Engineer: A loop valine, lying just before a strand that carries a phenylalanine, marks this site on late endosomal/lysosomal adaptor and MAPK and MTOR activator 5, from Oppiidae mites. The binder is a nanobody, numbered sequentially along its chain.

The target sequence is: MEKQLKDISAEALNNDKVCGFLCVDNNGLCLTASGEANERSSGTVATIASLAQKLDSSNPIVSIESDKRQILIKTTKDITTAIYKSC

The starting nanobody is: QVQLVETGGGLVQAGGSLRLSCATSGFPIDLVNMGWYRQAPGKERELVASITSDGHTNYADSVKGRFTISRDNAKNTISLEMNSLKPDDTAVYYCNIIAYYDDPFGNWGQGTQVTVSS

Backbone model:
């Protein structure tokens, strides 16, 4: 019982695991793409981040949520990262 | 550009302490869960400590009560404080994001060697 409950608790903490990771530079060039992320999305991710910064200059996080996944996009210095979750 | 660099390892006697540091650059660590892993020679890499984006920690039974993971999002660092070290803790220690797949950055960092002598 306690081992099973502990295993369930550890699994719950890991439910928010990354299933895809995409980094692009300030020119839209793919620096890394892995998991469910596709390097063909690099230009689109960079454009979304740029438009979001025009809407909110305080370096916003863009969250794109659908029935199948969540994608978080944020720019840190000169690198824009898309983090794929809930795949 | 996107990097994970582990430091702080060394040789210590059993019962001693070490503090490991993982310097990250190029991604927002505040949006991901991070972990410390270790790999002894001839064994599989294992997760020993994890910390969620909102700060919740979890530990493998073998290190619980002796190791403490922490994060400093302003400095882009993850730390592992290791106390009451045992020879069985001897391994190369790595940090990484916690993912459903191995090697989200294309490769693991070089890691930092921890050696605990009797």

What holds them together?

Analyst: All the structures and binding changes here are computed predictions, not observations. The binder's CDR3 runs along target K17 to F21, pairing backbones with that valine, V18, and reaches target S34. CDR1 covers target F21 and a patch around I61, K74 and I83.

Engineer: What happens with I97Q and Y100F in CDR3?

Analyst: The pair is predicted to weaken binding, and no reliable pose emerges. In the parent sequence, I97 rests on target V18 and F21, while Y100 hydrogen-bonds to the backbone of target N15. A polar amide on that greasy surface or the missing hydroxyl could be responsible.

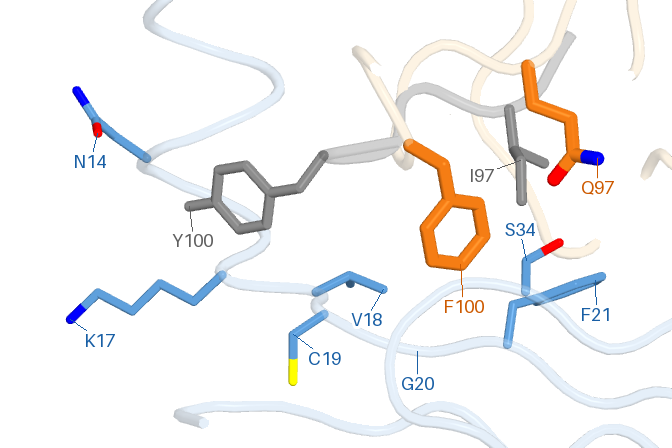
I97Q and Y100F near target K17, V18 and F21, with old side chains gray, new ones orange and target residues blue. Here and below, any dashes link polar atoms that lie close in one sampled model; the discussion ignores those that don't recur across predictions.

Engineer: And F105P, further along that loop?

Analyst: Predicted affinity decreases. F105 normally lies against target F21. Proline removes the aromatic ring and constrains the backbone, either of which might matter, but the variant's placement is too uncertain to tell.

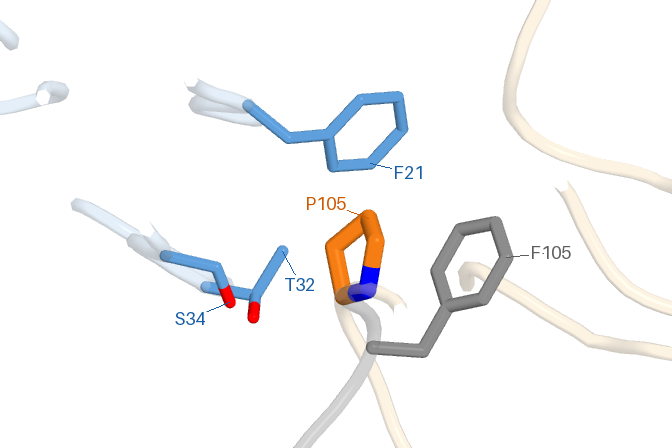
F105P beside target F21, T32 and S34.

Engineer: How does F27K in CDR1 fare with Y101F in CDR3?

Analyst: It is predicted to be damaging, with no dependable pose. F27 also leans on target F21, an unlikely partner for a charged lysine. Y101 covers target C19, G20, S34 and G35 and hydrogen-bonds to S34, which phenylalanine's side chain cannot do. Their effects aren't separable here.

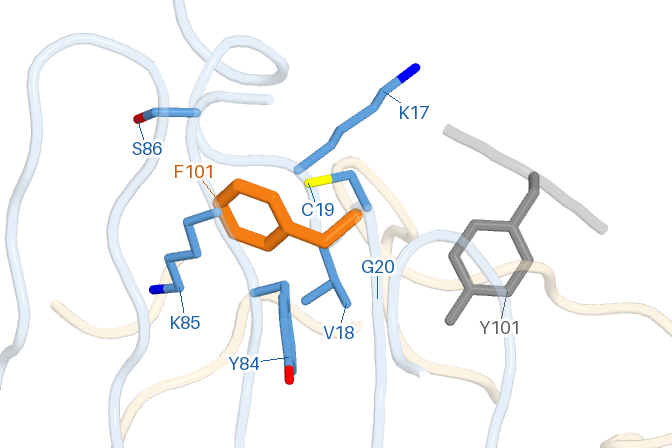
Y101F, with the variant laid onto the earlier pose, near target V18, C19 and G20.

Engineer: What about S50V in CDR2 with Y100E?

Analyst: This is predicted to strengthen binding, and it becomes the parent sequence. Position 50 has no steady target contact before or after. E100 gives up tyrosine's contacts with target N15 and C19, but keeps the backbone bond to V18 and still lies against K17. An acid plausibly suits that lysine, though no salt bridge appears and either change could contribute.

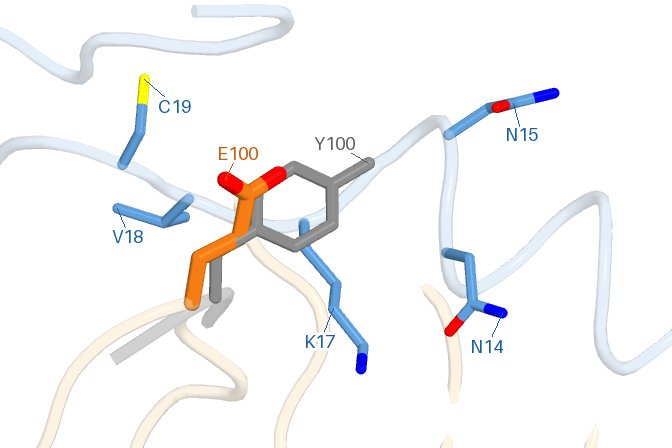
Y100E alongside target N15, K17, V18 and C19.

Engineer: Suppose CDR2 takes N58G and Y59K.

Analyst: Predicted affinity increases, so both are carried forward. Neither old residue holds a steady contact in the parent sequence. Now G58 grazes target L5 and I8, and K59 brushes L5 and K6. Glycine may let the loop settle nearer the target's N-terminal stretch, but such light contacts explain little.

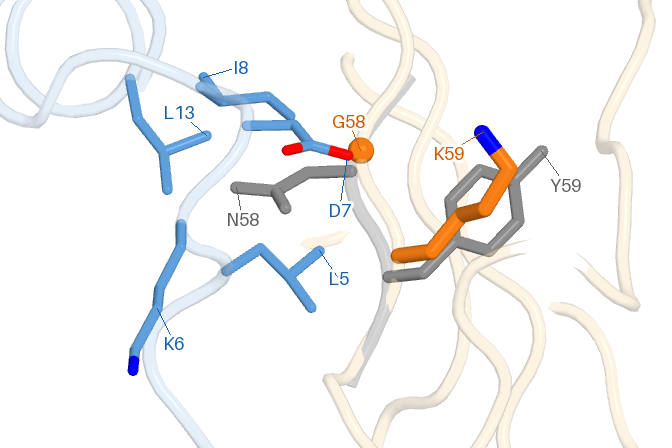
N58G and Y59K near target L5, K6 and I8.

Engineer: Is there room for A99H in CDR3?

Analyst: That change is predicted to be severely damaging. A99 sits against target V18, and with histidine the complex has no trustworthy arrangement. The likely reading is that a space suited to a methyl group cannot take a ring.

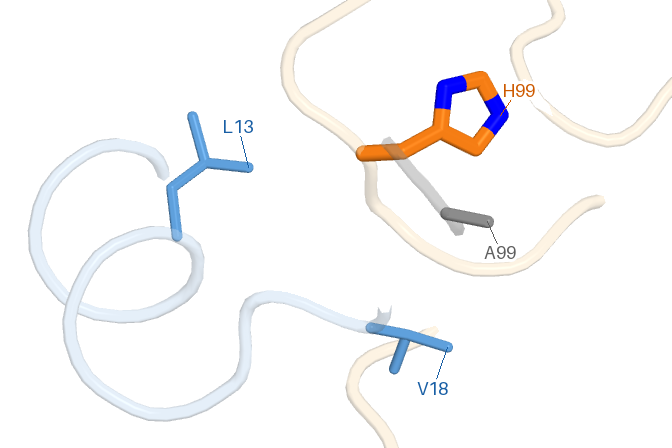
A99H near target L13 and V18.

Engineer: What do Y101G and P104G do together?

Analyst: Predicted affinity decreases sharply. Y101 loses its whole footprint, which in this parent sequence includes a hydrogen bond to the backbone of target F21. The backbone bond from position 104 to target S34 goes too. The pose shifts, bringing binder F105 onto target V18 and C19. The glycines probably cost both packing surface and loop rigidity.

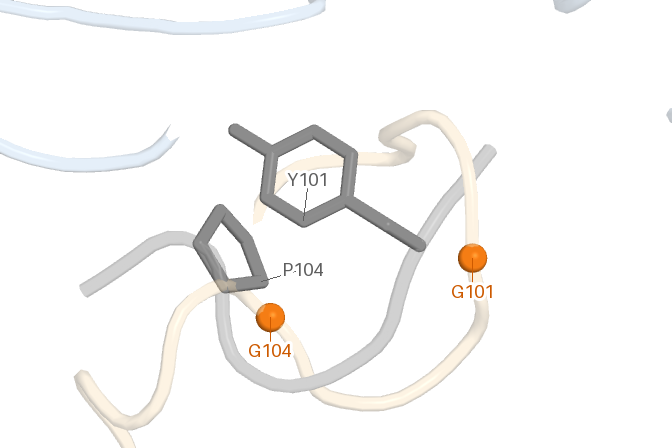
Y101G and P104G, with the old binder laid onto the new pose and no target residue close enough to draw.

Engineer: And I98F with Y101F?

Analyst: They are predicted to weaken binding. I98 only skims target E2 and V18 here, whereas F98 packs against L13. F101 keeps tyrosine's packing and adds target V18, but loses the hydrogen bonds to S34 and F21. The extra nonpolar contact apparently doesn't compensate, though F98 may carry its own cost.

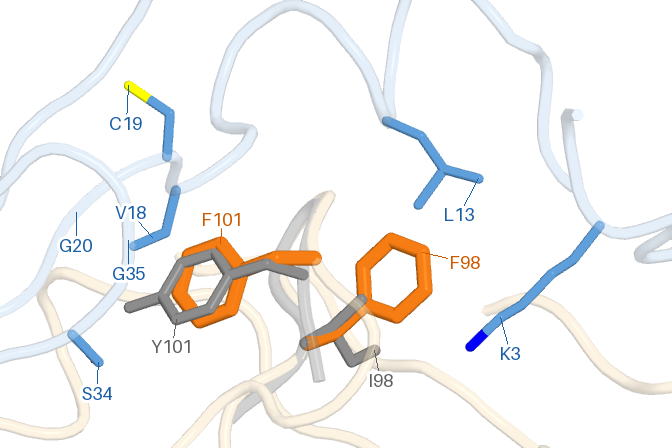
I98F and Y101F among target L13, V18, C19, G20 and S34.

Engineer: How about A99V?

Analyst: Valine is predicted to be damaging, though less so than histidine. It keeps target V18 and reaches C19, but binder Y101 loses target G20 and binder P104 loses its bond to S34. Even modest bulk here seems to push the rest of CDR3 out of place.

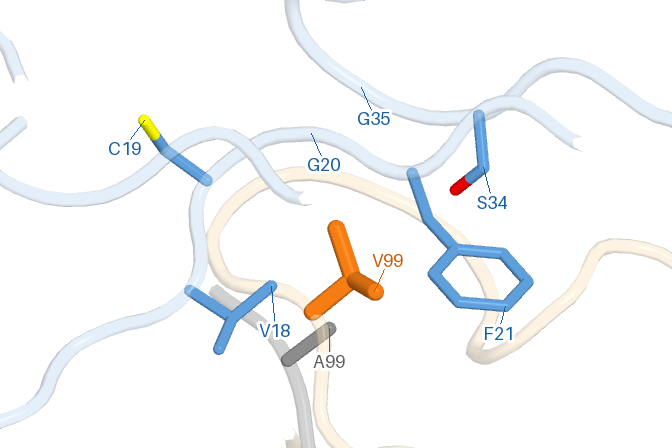
A99V with target V18, C19, G20 and S34.

Engineer: What does Y101R give?

Analyst: A large decrease in predicted affinity. Arginine makes no lasting contact where tyrosine lay across target C19, G20, S34 and G35. Binder I97 also leaves target F21, although V2 gains it and P28 gains I83. These small residues plausibly suit a flat ring better than a flexible, charged chain.

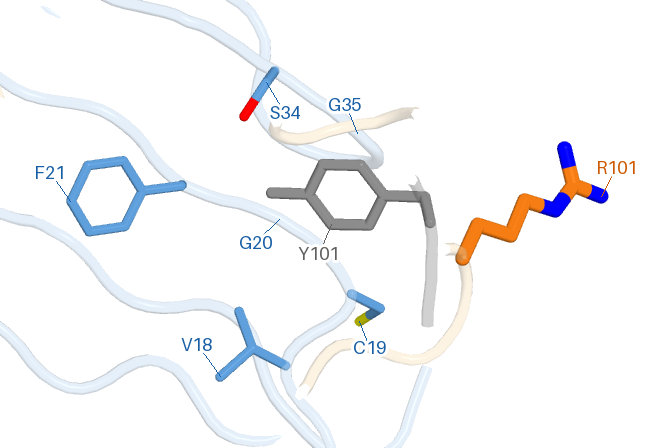
Y101R near target C19, G20, S34 and G35.

Engineer: What if E100Y restores the original tyrosine?

Analyst: It is predicted to weaken binding greatly. Tyrosine keeps target K17 and the backbone bond to V18, and even adds C19, so lost contacts aren't the explanation. This isolated change shows that glutamate is favored here, perhaps for its negative charge beside K17.

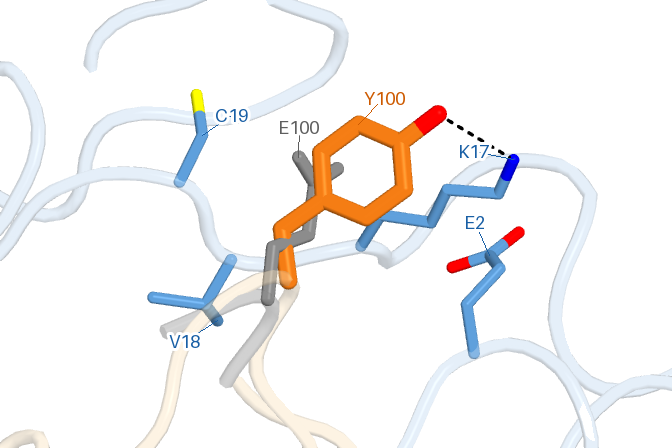
E100Y beside target K17, V18 and C19.

Engineer: And E100V?

Analyst: Predicted affinity decreases, less steeply than with tyrosine. Valine likewise keeps target K17 and the V18 backbone bond while adding C19. Both neutral replacements touch more and fare worse, which fits a preference for charge over packing.

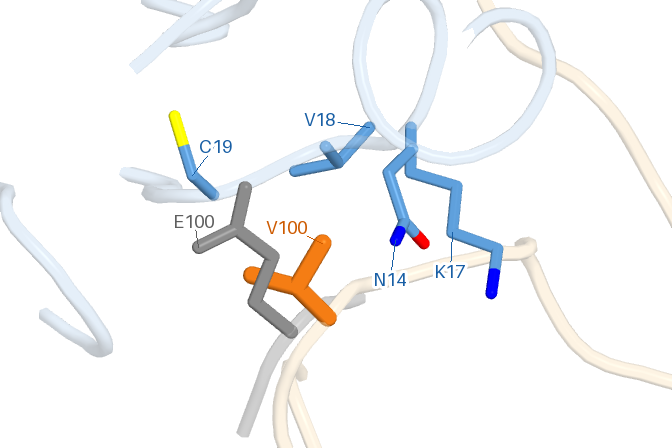
E100V next to target K17, V18 and C19.

Engineer: Where do F27L and D103E lead?

Analyst: The combination is predicted to be damaging. L27 still meets target F21, and E103 only brushes target S34, as aspartate does. Leucine may match that ring less well than phenylalanine, but the unchanged contacts leave the cause open.

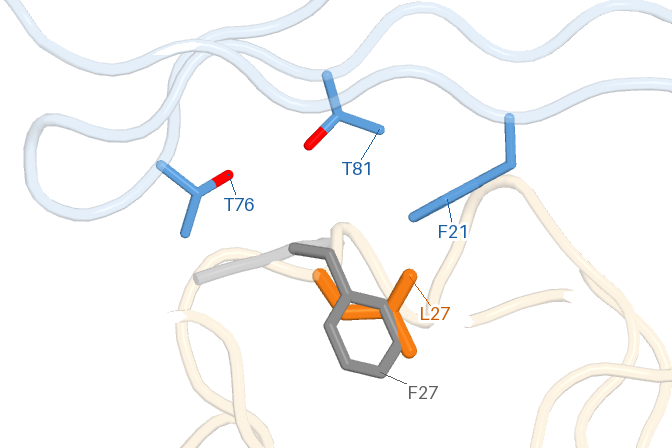
F27L near target F21, T76 and T81.

Engineer: Take Y101R together with F105L.

Analyst: Binding is predicted to weaken severely, and no credible pose results. The variant removes the aromatic rings that cover target G20 and F21. Y101R is already very costly alone, so this says little about leucine at 105.

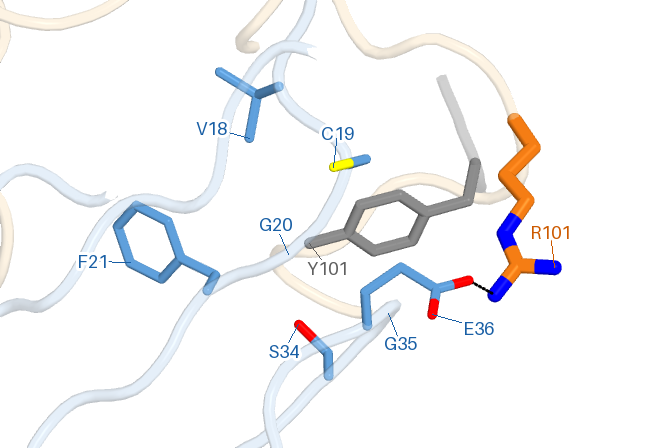
Y101R by target C19, G20, F21 and S34.

Engineer: What comes of N33D in CDR1 with K59Y?

Analyst: Predicted affinity decreases. N33 rests against target D16, whereas D33 has no stable contact, possibly because the acids repel. The pose shifts, with binder S53 losing a hydrogen bond to D16 and T52 meeting target A12. Y59 grazes target I8 instead of L5 and K6, so it may share the blame.

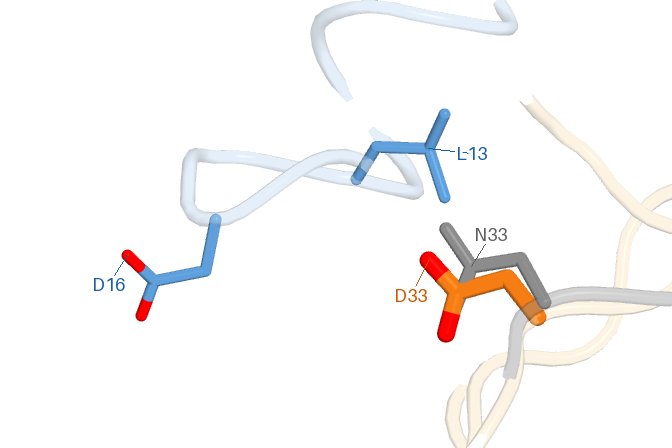
N33D near target L13 and D16.

Engineer: And N33A by itself?

Analyst: It is predicted to be strongly advantageous and joins the parent sequence. Alanine still packs against target D16. Elsewhere, binder D30 gains a salt bridge with target K74, while P28 loses its contact with that lysine. A small, uncharged side chain may let CDR1 seat better, so the benefit could be indirect.

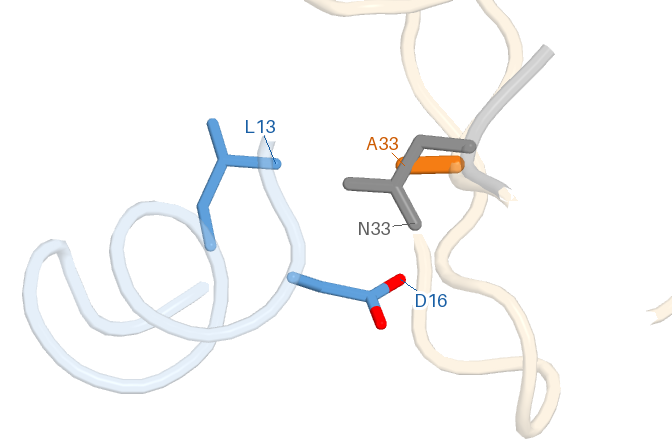
N33A beside target L13 and D16.

Engineer: What about V32L with S53G?

Analyst: Predicted affinity decreases substantially. V32 touches target V18 and I83, but leucine keeps only I83. G53 retains the backbone bond to target D16 and loses serine's side-chain bond. Binder P28 and L31 also lose target T81 and L72, respectively. Poorer CDR1 fit and the missing hydroxyl are both plausible causes.

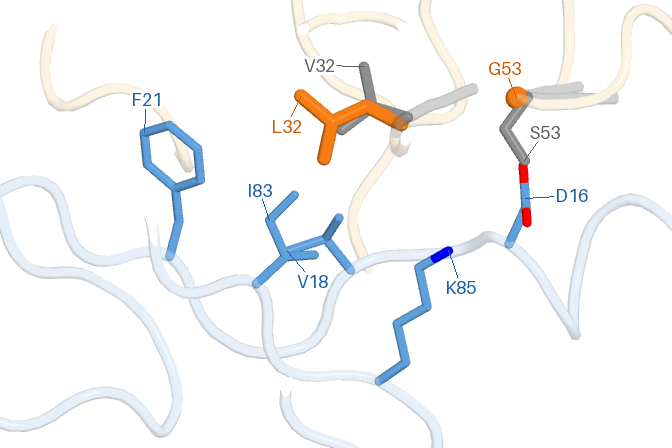
V32L and S53G near target D16, V18 and I83.

Engineer: How does Y101F do alone?

Analyst: It is predicted to weaken binding. The ring keeps target C19, S34 and G35 and trades G20 for V18, but the hydrogen bond to S34 disappears. Binder A33 gains a backbone bond to target D16 and V50 reaches I8, without making up the loss. Since only a hydroxyl is removed, that group appears to matter.

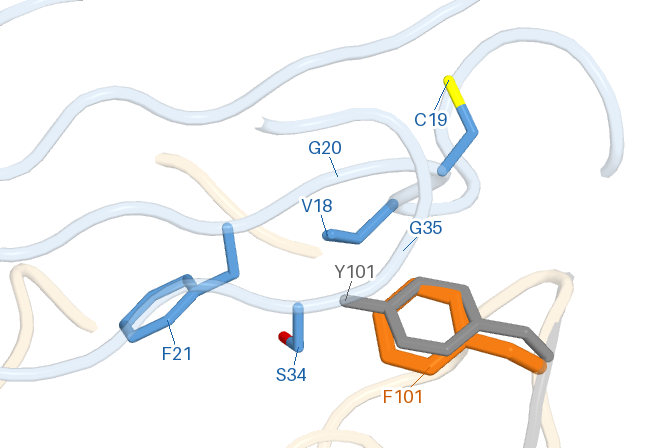
Y101F over target V18, C19, S34 and G35.

Engineer: And D30F with L31G in CDR1?

Analyst: They are predicted to be highly damaging. F30 takes over the patch L31 covered, target I61, L72, K74 and I83, but the salt bridge to K74 is gone. G31 keeps only its backbone bond to target K85, and binder A33 gains one to D16. Covering the same patch from a neighboring position seems a poor substitute for leucine and acid together.

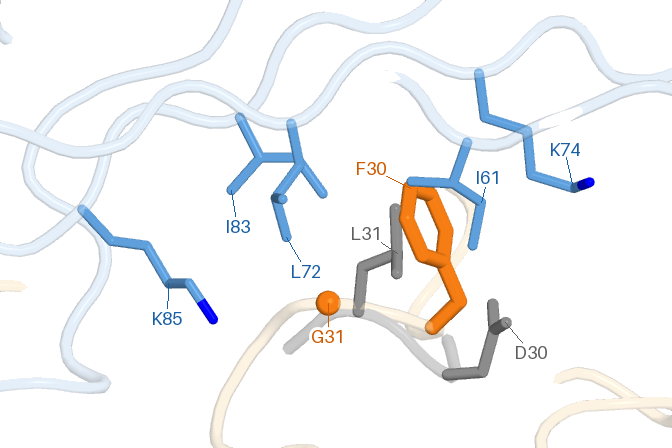
D30F and L31G against target I61, L72, K74 and I83.

Engineer: Which design is best overall?

Analyst: The one carrying N33A, S50V, N58G, Y59K and Y100E, whose predicted affinity increases greatly over the start.

Its sequence is: QVQLVETGGGLVQAGGSLRLSCATSGFPIDLVAMGWYRQAPGKERELVAVITSDGHTGKADSVKGRFTISRDNAKNTISLEMNSLKPDDTAVYYCNIIAEYDDPFGNWGQGTQVTVSS

In its confidently modelled interface, binder V50 packs against target L5 and L13, and K59 pairs backbones with target K6. The framework joins in, with E46 forming a salt bridge to target K3, L47 touching L5 and D61 touching K6.

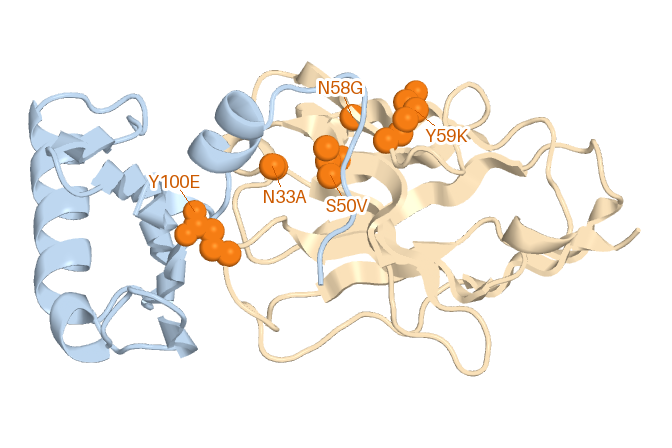
The final complex, with the target pale blue, the binder pale orange and side chains that differ from the start as orange spheres.

Engineer: So what does this target want from a binder?

Analyst: The predictions favor a CDR3 that pairs backbones with target V18 through positions 98 and 100. They favor alanine at 99, glutamate at 100 beside target K17, and tyrosine at 101, its ring over G20 and its hydroxyl bonded to S34. F105 is worth keeping against target F21, and in CDR1, alanine at 33 suits target D16.

Support from paired changes is less certain. It favors F27 on target F21, I97 and V32 on V18, D30 opposite K74, L31 on the nonpolar patch around I83, and S53 bonding to D16. Avoid bulk at 99, tyrosine or valine at 100, replacing Y101, and probably an acid facing target D16. Extra contacts alone don't promise better predicted binding, especially when they cost a hydrogen bond or a favorable charge.